User: A tyrosine on an exposed strand marks this site on the RNA polymerase II transcription factor SIII p18 subunit from Caenorhabditis. My starting point is a 73-residue minibinder.

Target: MSQQELFFEVRRNRSHIYLDAEESHSVMELKLMLAGITRDPVNHMELWKLDEDGNKSQLLHDTATLSDAGFSSTNAKAQCPAALGLRLTNAEEHLTISDVSTAPPIPDTMRQEQAPQE

Starting binder: GLFDPNDPNAPSLIIFASANPNAPVTVYPRGREIRRPVPRDLGPDGFVYLRYRDSDEVRRASLEEARELLRRQ

The predicted pose of the binder on its target:
Amino acid sequence: MSQQELFFEVRRNRSHIYLDAEESHSVMELKLMLAGITRDPVNHMELWKLDEDGNKSQLLHDTATLSDAGFSSTNAKAQCPAALGLRLTNAEEHLTISDVSTAPPIPDTMRQEQAPQE
Amino acid sequence: GLFDPNDPNAPSLIIFASANPNAPVTVYPRGREIRRPVPRDLGPDGFVYLRYRDSDEVRRASLEEARELLRRQ
Repeated sequence: MSQQELFFEVRRNRSHIYLDAEESHSVMELKLMLAGITRDPVNHMELWKLDEDGNKSQLLHDTATLSDAGFSSTNAKAQCPAALGLRLTNAEEHLTISDVSTAPPIPDTMRQEQAPQE
Repeated sequence: GLFDPNDPNAPSLIIFASANPNAPVTVYPRGREIRRPVPRDLGPDGFVYLRYRDSDEVRRASLEEARELLRRQ
């Protein structure tokens, strides 16, 4: 059934996570698989191609497919997975930007910002 | 911060969420053994295989346990 499986070694801090995906999956889908394991918030995750020295070289965009990002069965094999770097960004910076523009601190009563939707 | 700062050789955690023939739990080649997909949402009952870099012992771990170990890395 699935024949264009790609294999990855994702380096998260000191950990190595081996997983696979399909060539047509998006980078966002790979992030979702990783978040299912690590519970890192997806919006804090950056996935990077690594150069031959293991340094981050190219940030992968969420909407690109893994094929668009340059991965194929020739460079992302089960016996020699493609190495990616997972960088975890600062969640507080993202929330701070949102808070500055709109939301006051919430007293959580009945008065302001709509109640959380069910 | 993901390892014990009092352990200068804290081992790296290696997680296998798929069939990787270079891993001690080998599904090889992919089409000849059942390859477990890693769902985007693994749910509370999911599991992974893991080992530490300094050990050959691969074991199965729940996602809850794996996440706790990952927080120490």

How does it sit?

Advisor: All structures and binding outcomes here are computed, with no laboratory measurement. The binder's first strand pairs with the target strand carrying H16 and that tyrosine, Y18, while its helix lies against target G36 to R39. Each trial makes substitutions in the reference, the best design so far.

User: Binder L2 has no stable contact, and L13 makes a backbone hydrogen bond with target H16. What's the verdict on L2P/L13F?

Advisor: Unfavourable, with much weaker predicted binding. No reliable bound arrangement emerges. The larger ring may disturb strand pairing, but the proline could also be responsible.

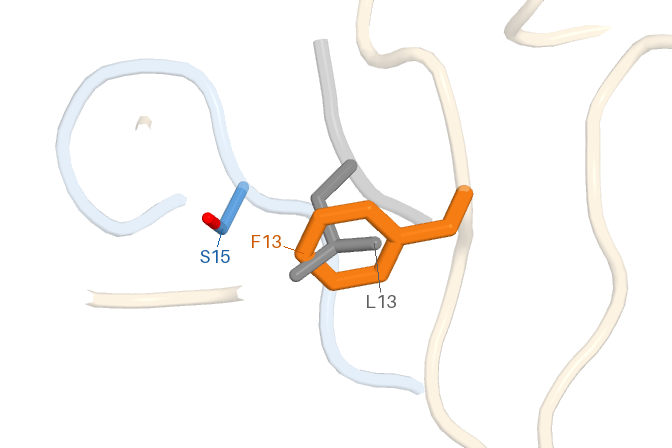
L13F beside target S15, with the old side chain gray, the new one orange and target residues blue. Throughout, dashed lines are the polar contacts of just the one model drawn; the discussion ignores those that don't recur across predictions.

User: Binder R67 hydrogen-bonds to the backbone of target G36 and I37 and touches T38 and the like-charged R39; R53 has no regular partner. Does R53A/R67P improve binding?

Advisor: No, it makes predicted binding far worse, leaving the placement uncertain. Proline cannot supply arginine's hydrogen bonds and probably distorts the helix.

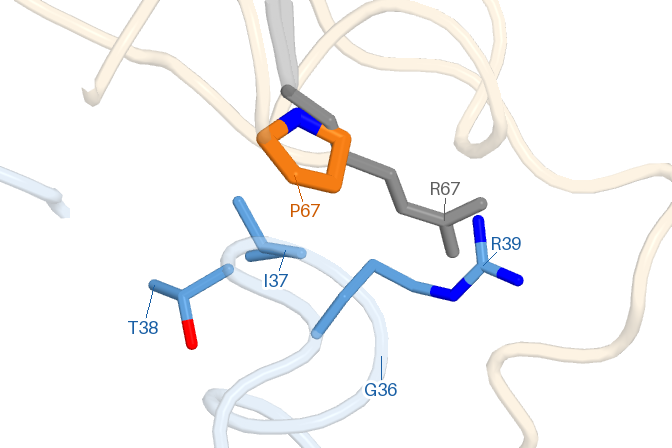
R67P with target G36, I37, T38 and R39.

User: Binder F16 rests against target Y18, while P21 and R53 lack stable contacts. Would F16Y/P21A/R53F make binding worse or better?

Advisor: Neither, by prediction, so the reference stays. The binder shifts, its N20 gains a hydrogen bond to target E5, and Y16 still meets Y18. Keeping an aromatic ring plausibly preserves that contact.

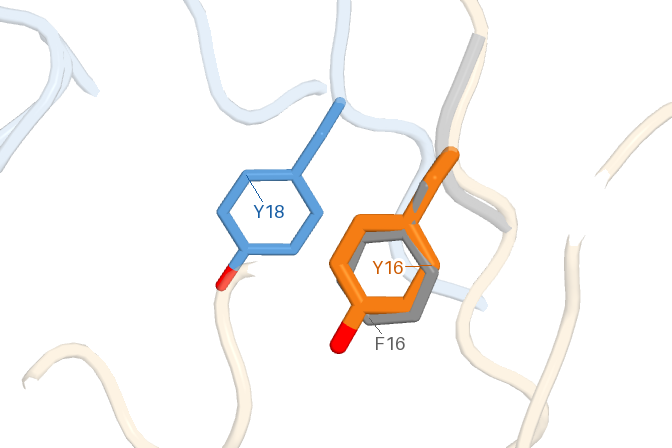
F16Y against target Y18.

User: Binder L70 touches target T38 and has a backbone hydrogen bond to R12. R67 holds the target backbone, and F3 has no lasting contact. Tell me plainly whether F3Q/R67K/L70Y helps or harms.

Advisor: It harms predicted binding. The binder repositions, with Y70 against target R12, S15 and T38, and K67 touching only R39. Despite new contacts along the strand, the hydrogen bonds from positions 67 and 70 disappear, as does binder Q73's to target S15. Lysine may be unable to reproduce arginine's branched set of donors.

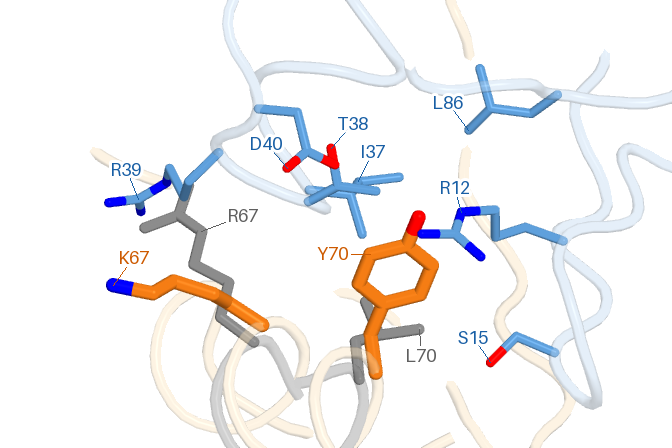
L70Y and R67K near target R12, S15, T38 and R39.

User: Binder A19 and R30 make no stable contacts, unlike L70 beside target T38. Would A19G/R30K/L70K be a gain or a loss?

Advisor: A large predicted loss, with no dependable complex. Lysine may be unwelcome near target R12, and glycine may loosen the loop.

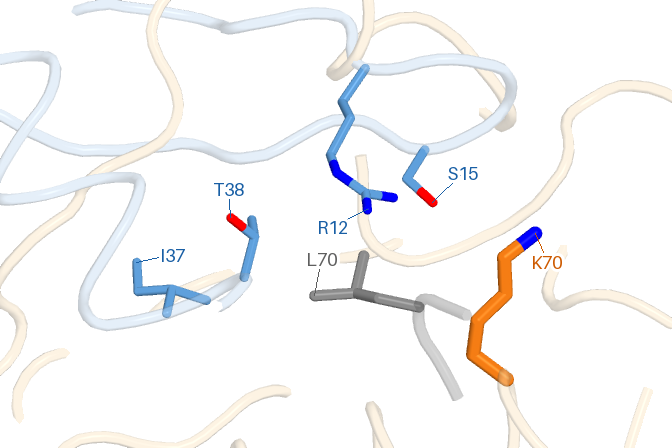
L70K overlaid on the reference pose, near target R12, I37 and T38.

User: Binder L13 pairs with target H16, R40 grazes target M33, and P5 has no regular partner. In short, what is the expected effect of P5E/L13I/R40V?

Advisor: It is expected to diminish binding sharply, and no convincing placement remains. The contacts don't explain this, since isoleucine could make the same backbone bond.

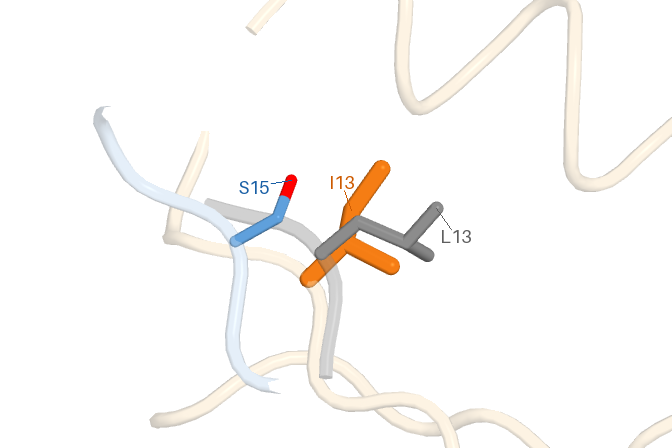
L13I beside target S15.

User: Binder I15 pairs with target H16 and Y18 and touches I17. Binder A17 also pairs with Y18, while P21 has no stable contact. What's the verdict on I15E/A17K/P21D?

Advisor: Strongly unfavourable in the prediction, without a trustworthy bound structure. Charges on this strand face a hydrophobic surface, where shedding their water would probably be costly.

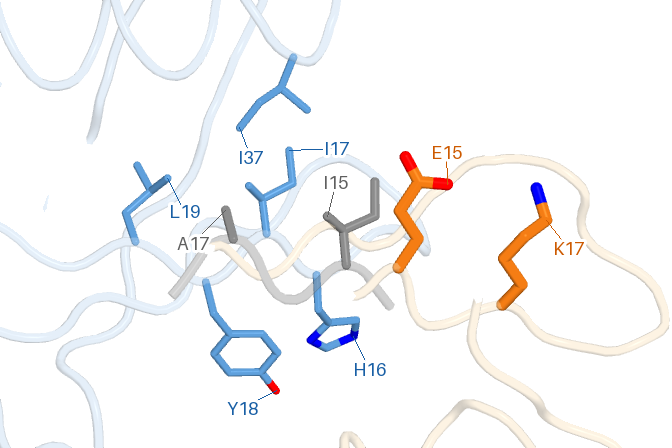
I15E and A17K near target I17, Y18, L19 and I37.

User: Binder N22 has no lasting contact, and L70 lies against target T38. Does N22S/L70Q improve binding?

Advisor: No, predicted binding is much worse and the docking is unresolved. Polar glutamine may fit leucine's niche poorly, though its effect isn't isolated.

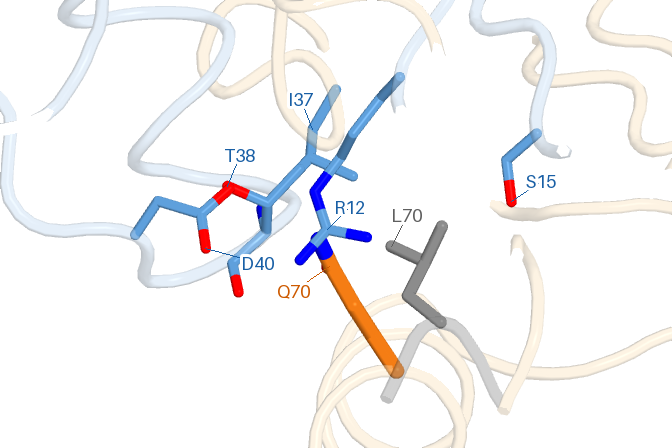
L70Q overlaid on the reference pose, near target R12, I37 and T38.

User: Binder I14 leans on target H16 and Y18, I15 on target I17, and F3 on nothing consistently. Would F3Y/I14Q/I15H make binding worse or better?

Advisor: Far worse, as modelled, with no settled arrangement. Losing two neighbouring isoleucines removes hydrophobic, strand-favouring side chains, which could undermine the pairing.

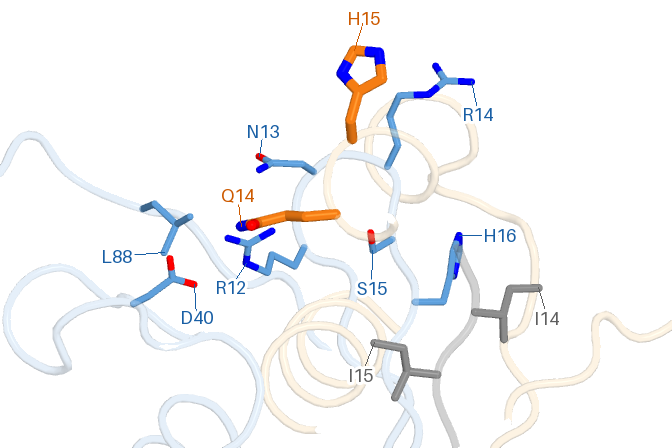
I15H and I14Q overlaid on the reference pose, near target R14, S15 and H16.

User: Binder L13 bonds to target H16, R67 to G36 and I37, and R30 has no stable partner. Does L13F/R30S/R67F help or harm?

Advisor: It harms predicted binding badly, and the binder finds no reliable position. Phenylalanine cannot replace R67's hydrogen bonds, although L13F also features in an earlier large loss.

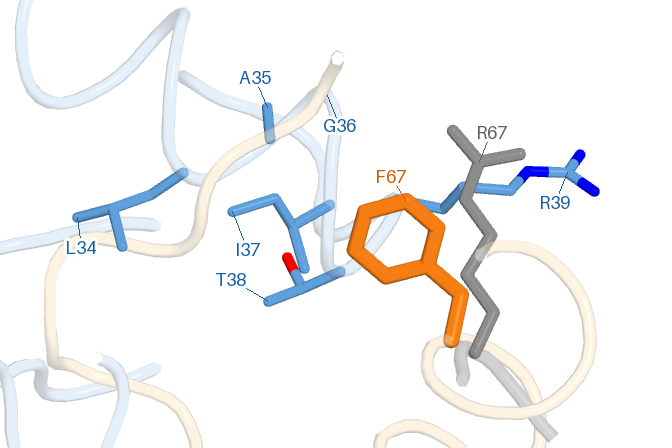
R67F overlaid on the reference pose, near target G36, I37, T38 and R39.

User: Binder L13 pairs with target H16, and I14 covers H16 and Y18. Would L13W/I14H be a gain or a loss?

Advisor: A heavy predicted loss, again with uncertain docking. Tryptophan may crowd the start of the strand. Every set that replaces L13 fares badly, but none changes it alone.

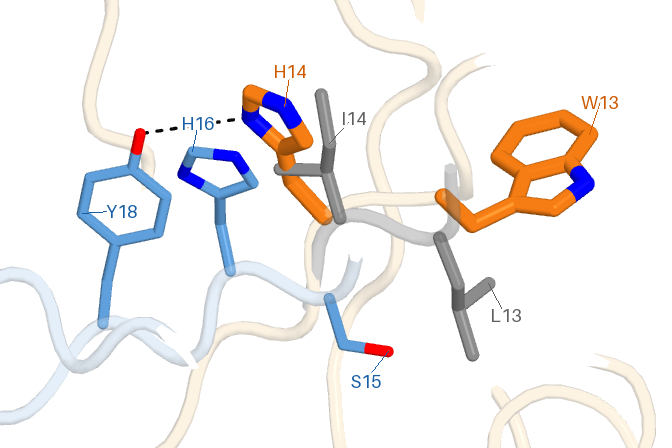
I14H and L13W beside target S15, H16 and Y18.

User: Binder A19 and N20 lack stable contacts, while L70 meets target R12 and T38. What effect is expected from A19D/N20D/L70Y?

Advisor: It is expected to diminish binding greatly, leaving no credible placement. The aspartates may be repelled by target D20 and E22. L70Y appears in a milder loss earlier, so it is unlikely to be the whole explanation.

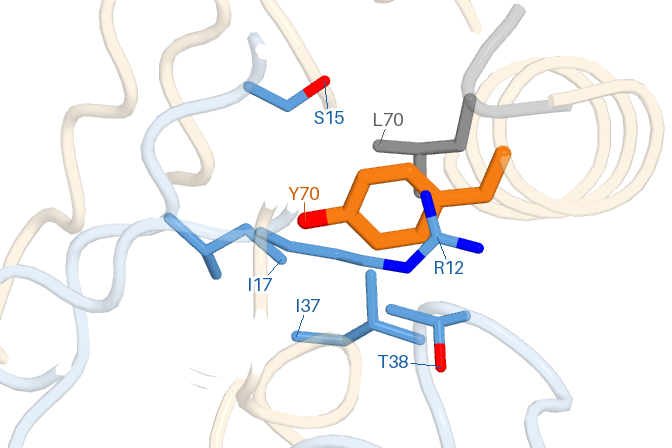
L70Y overlaid on the reference pose, near target R12, S15, I37 and T38.

User: Binder I14 touches target H16 and Y18, and A19 has no regular partner. What's the verdict on I14E/A19L?

Advisor: Favourable: predicted binding improves, and this becomes the reference. The binder shifts, and its new L19 nestles among target L19, A21, H25, E29, L30 and M33, with its backbone bonded to target D20. Binder E14 touches and hydrogen-bonds to Y18, and binder R36 gains a salt bridge with D20. Leucine probably fills a largely hydrophobic pocket that alanine is too short to reach, though the two substitutions arrive together.

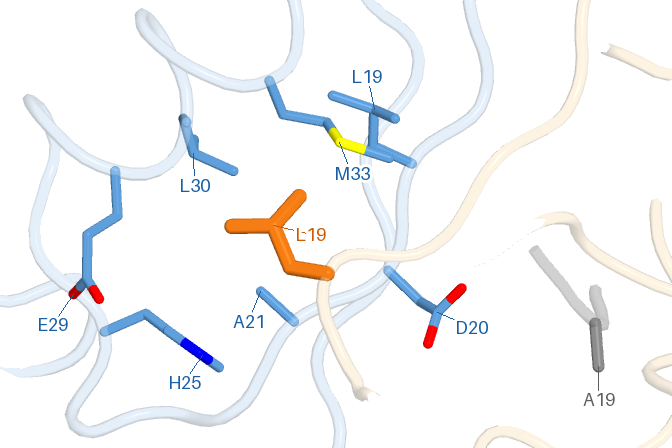
A19L among target L19, A21, H25, E29, L30 and M33, with the old binder overlaid on the new pose.

User: Binder E14 now hydrogen-bonds to target Y18, while G1 and E33 have no lasting contacts. Does G1S/E14I/E33P improve binding?

Advisor: Yes, by prediction, and it becomes the reference. The restored I14 covers target H16 and Y18, while S1 and P33 make no consistent contact. Binder I15 reaches target I37, and binder A17 and T26 gain hydrogen bonds to target D20, replacing the links from S18 and R36. Binder R53 also loses a salt bridge to target E9. Glutamate at 14 is evidently dispensable, which points to L19 as the likelier source of the previous gain.

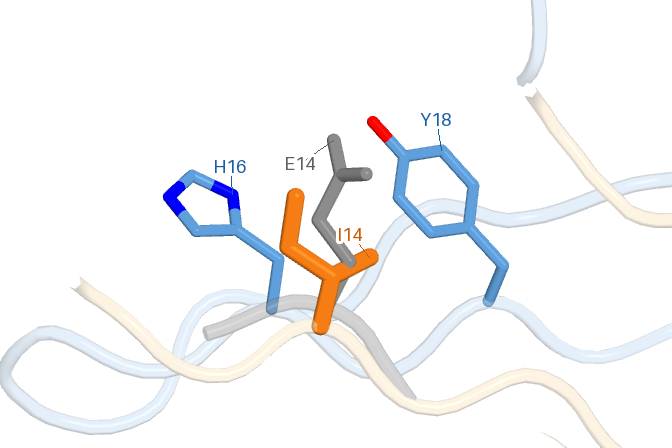
E14I against target H16 and Y18.

User: In this reference, binder S1, L42 and P44 all lack stable target contacts. Would S1G/L42G/P44A make binding worse or better?

Advisor: Better, as predicted, so it is carried forward as the reference. None of the new residues engages the target consistently, and binder V48 loses its contact with target I37. The contacts don't explain the gain; a change in loop flexibility is one possibility.

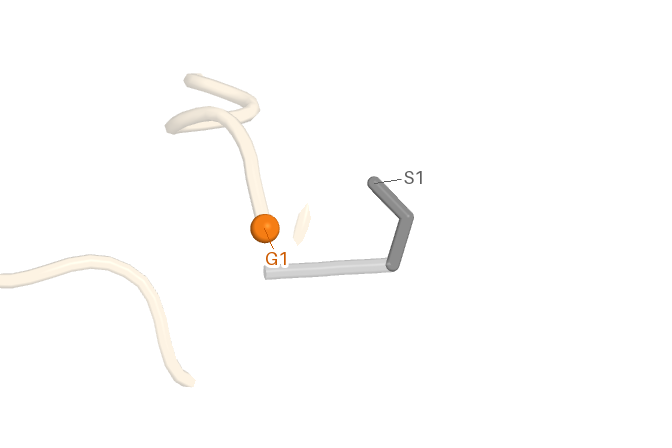
S1G with the old binder overlaid on the new pose and no target residue close enough to draw.

User: Binder D45 and G46, in that same loop, have no regular partners either. Does D45S/G46M help or harm?

Advisor: It harms predicted binding severely, and no reliable complex forms. Glycine may permit a turn that methionine resists, so the damage could lie in the binder's own shape.

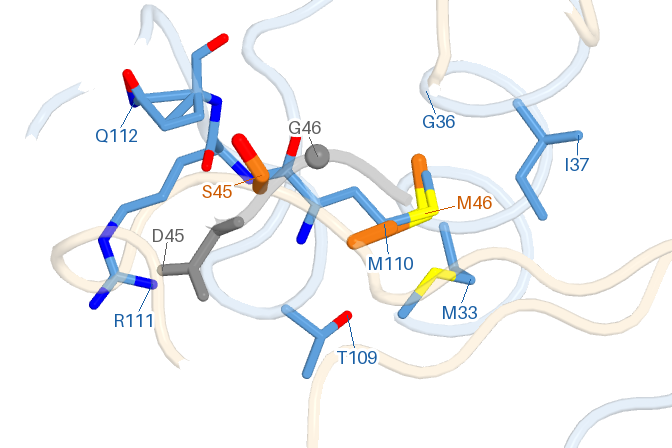
G46M and D45S overlaid on the reference pose, near target M33, G36 and I37.

User: Binder S12 hydrogen-bonds to the backbone of target R14, I15 touches I17 and I37, and R35 forms salt bridges with E5 and D20. Would S12T/I15V/R35A be a gain or a loss?

Advisor: A large predicted loss. T12 touches target S15 and H16 but loses the hydrogen bond. V15 keeps its strand pairing and its contact with I17, yet falls short of I37, and A35 forms no salt bridges. Any of these could matter, and together they suggest that backbone pairing alone is insufficient.

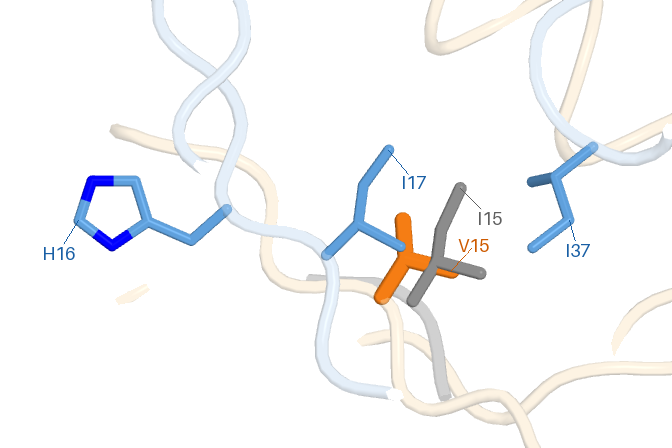
I15V with target H16, I17 and I37.

User: Binder S12 bonds to target R14, S18 touches target D20, and D45 has no stable contact. What is the expected effect of S12Q/S18Q/D45Y?

Advisor: It is expected to diminish binding greatly. Q12 touches R14 without the hydrogen bond, while Q18 and Y45 have no steady partner. The binder shifts and gains some helix hydrogen bonds, but its A17 and L19 lose their backbone bonds to D20, and I15 leaves target I37. Longer side chains may keep the strands from closing together.

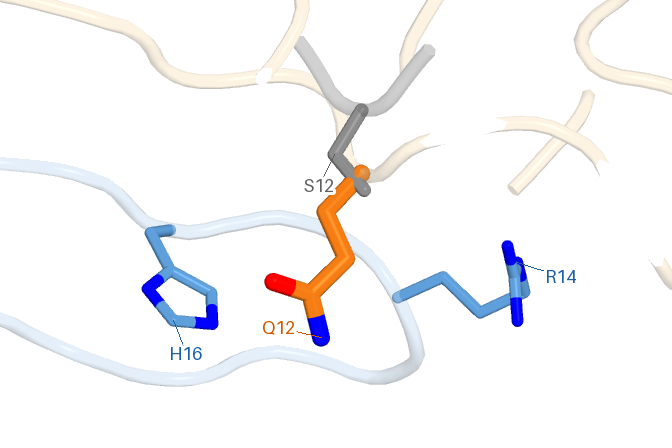
S12Q beside target R14 and H16.

User: Which design is best overall?

Advisor: The reference produced by S1G/L42G/P44A. It differs from the start by A19L/E33P/L42G/P44A, and its predicted binding is far better, with a confidently modelled interface.

Final binder: GLFDPNDPNAPSLIIFASLNPNAPVTVYPRGRPIRRPVPRDGGADGFVYLRYRDSDEVRRASLEEARELLRRQ

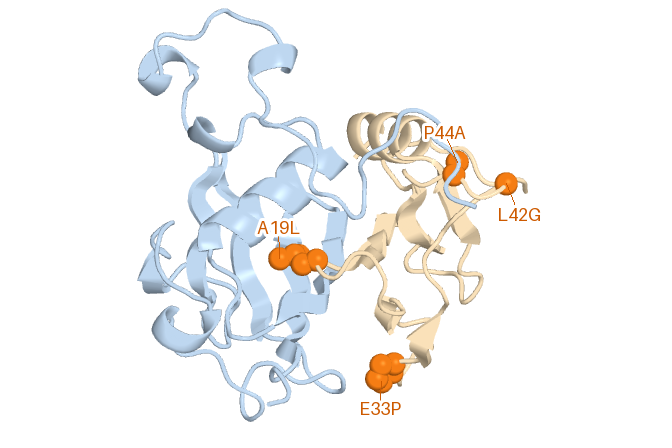
The final complex, with the target pale blue, the binder pale orange and side chains that differ from the start as orange spheres.

User: What does this target want from a binder?

Advisor: The predictions favor a strand paired along target H16 to D20, ending in a leucine at binder position 19 that fills the pocket by target L19, L30 and M33. Along that strand, they favor isoleucine at 15 to span target I17 and I37, isoleucine at 14 and an aromatic ring at 16 around Y18, leucine retained at 13, and small serines at 12 and 18.

Beside the strand, binder R35 complements target E5 and D20, while Y28 and P33 meet the target loop around A78. On the helix, the favored residues are arginine at 67, bonding to the backbone of target G36, and leucines at 63 and 70 against I37.

The predictions disfavor polar or shorter residues at 15, bulky rings at 13, acids at 19 and 20, and replacing R67, L70 or the D45 and G46 pair. Because every trial combines substitutions, these preferences are inferences, and none is established for a single position.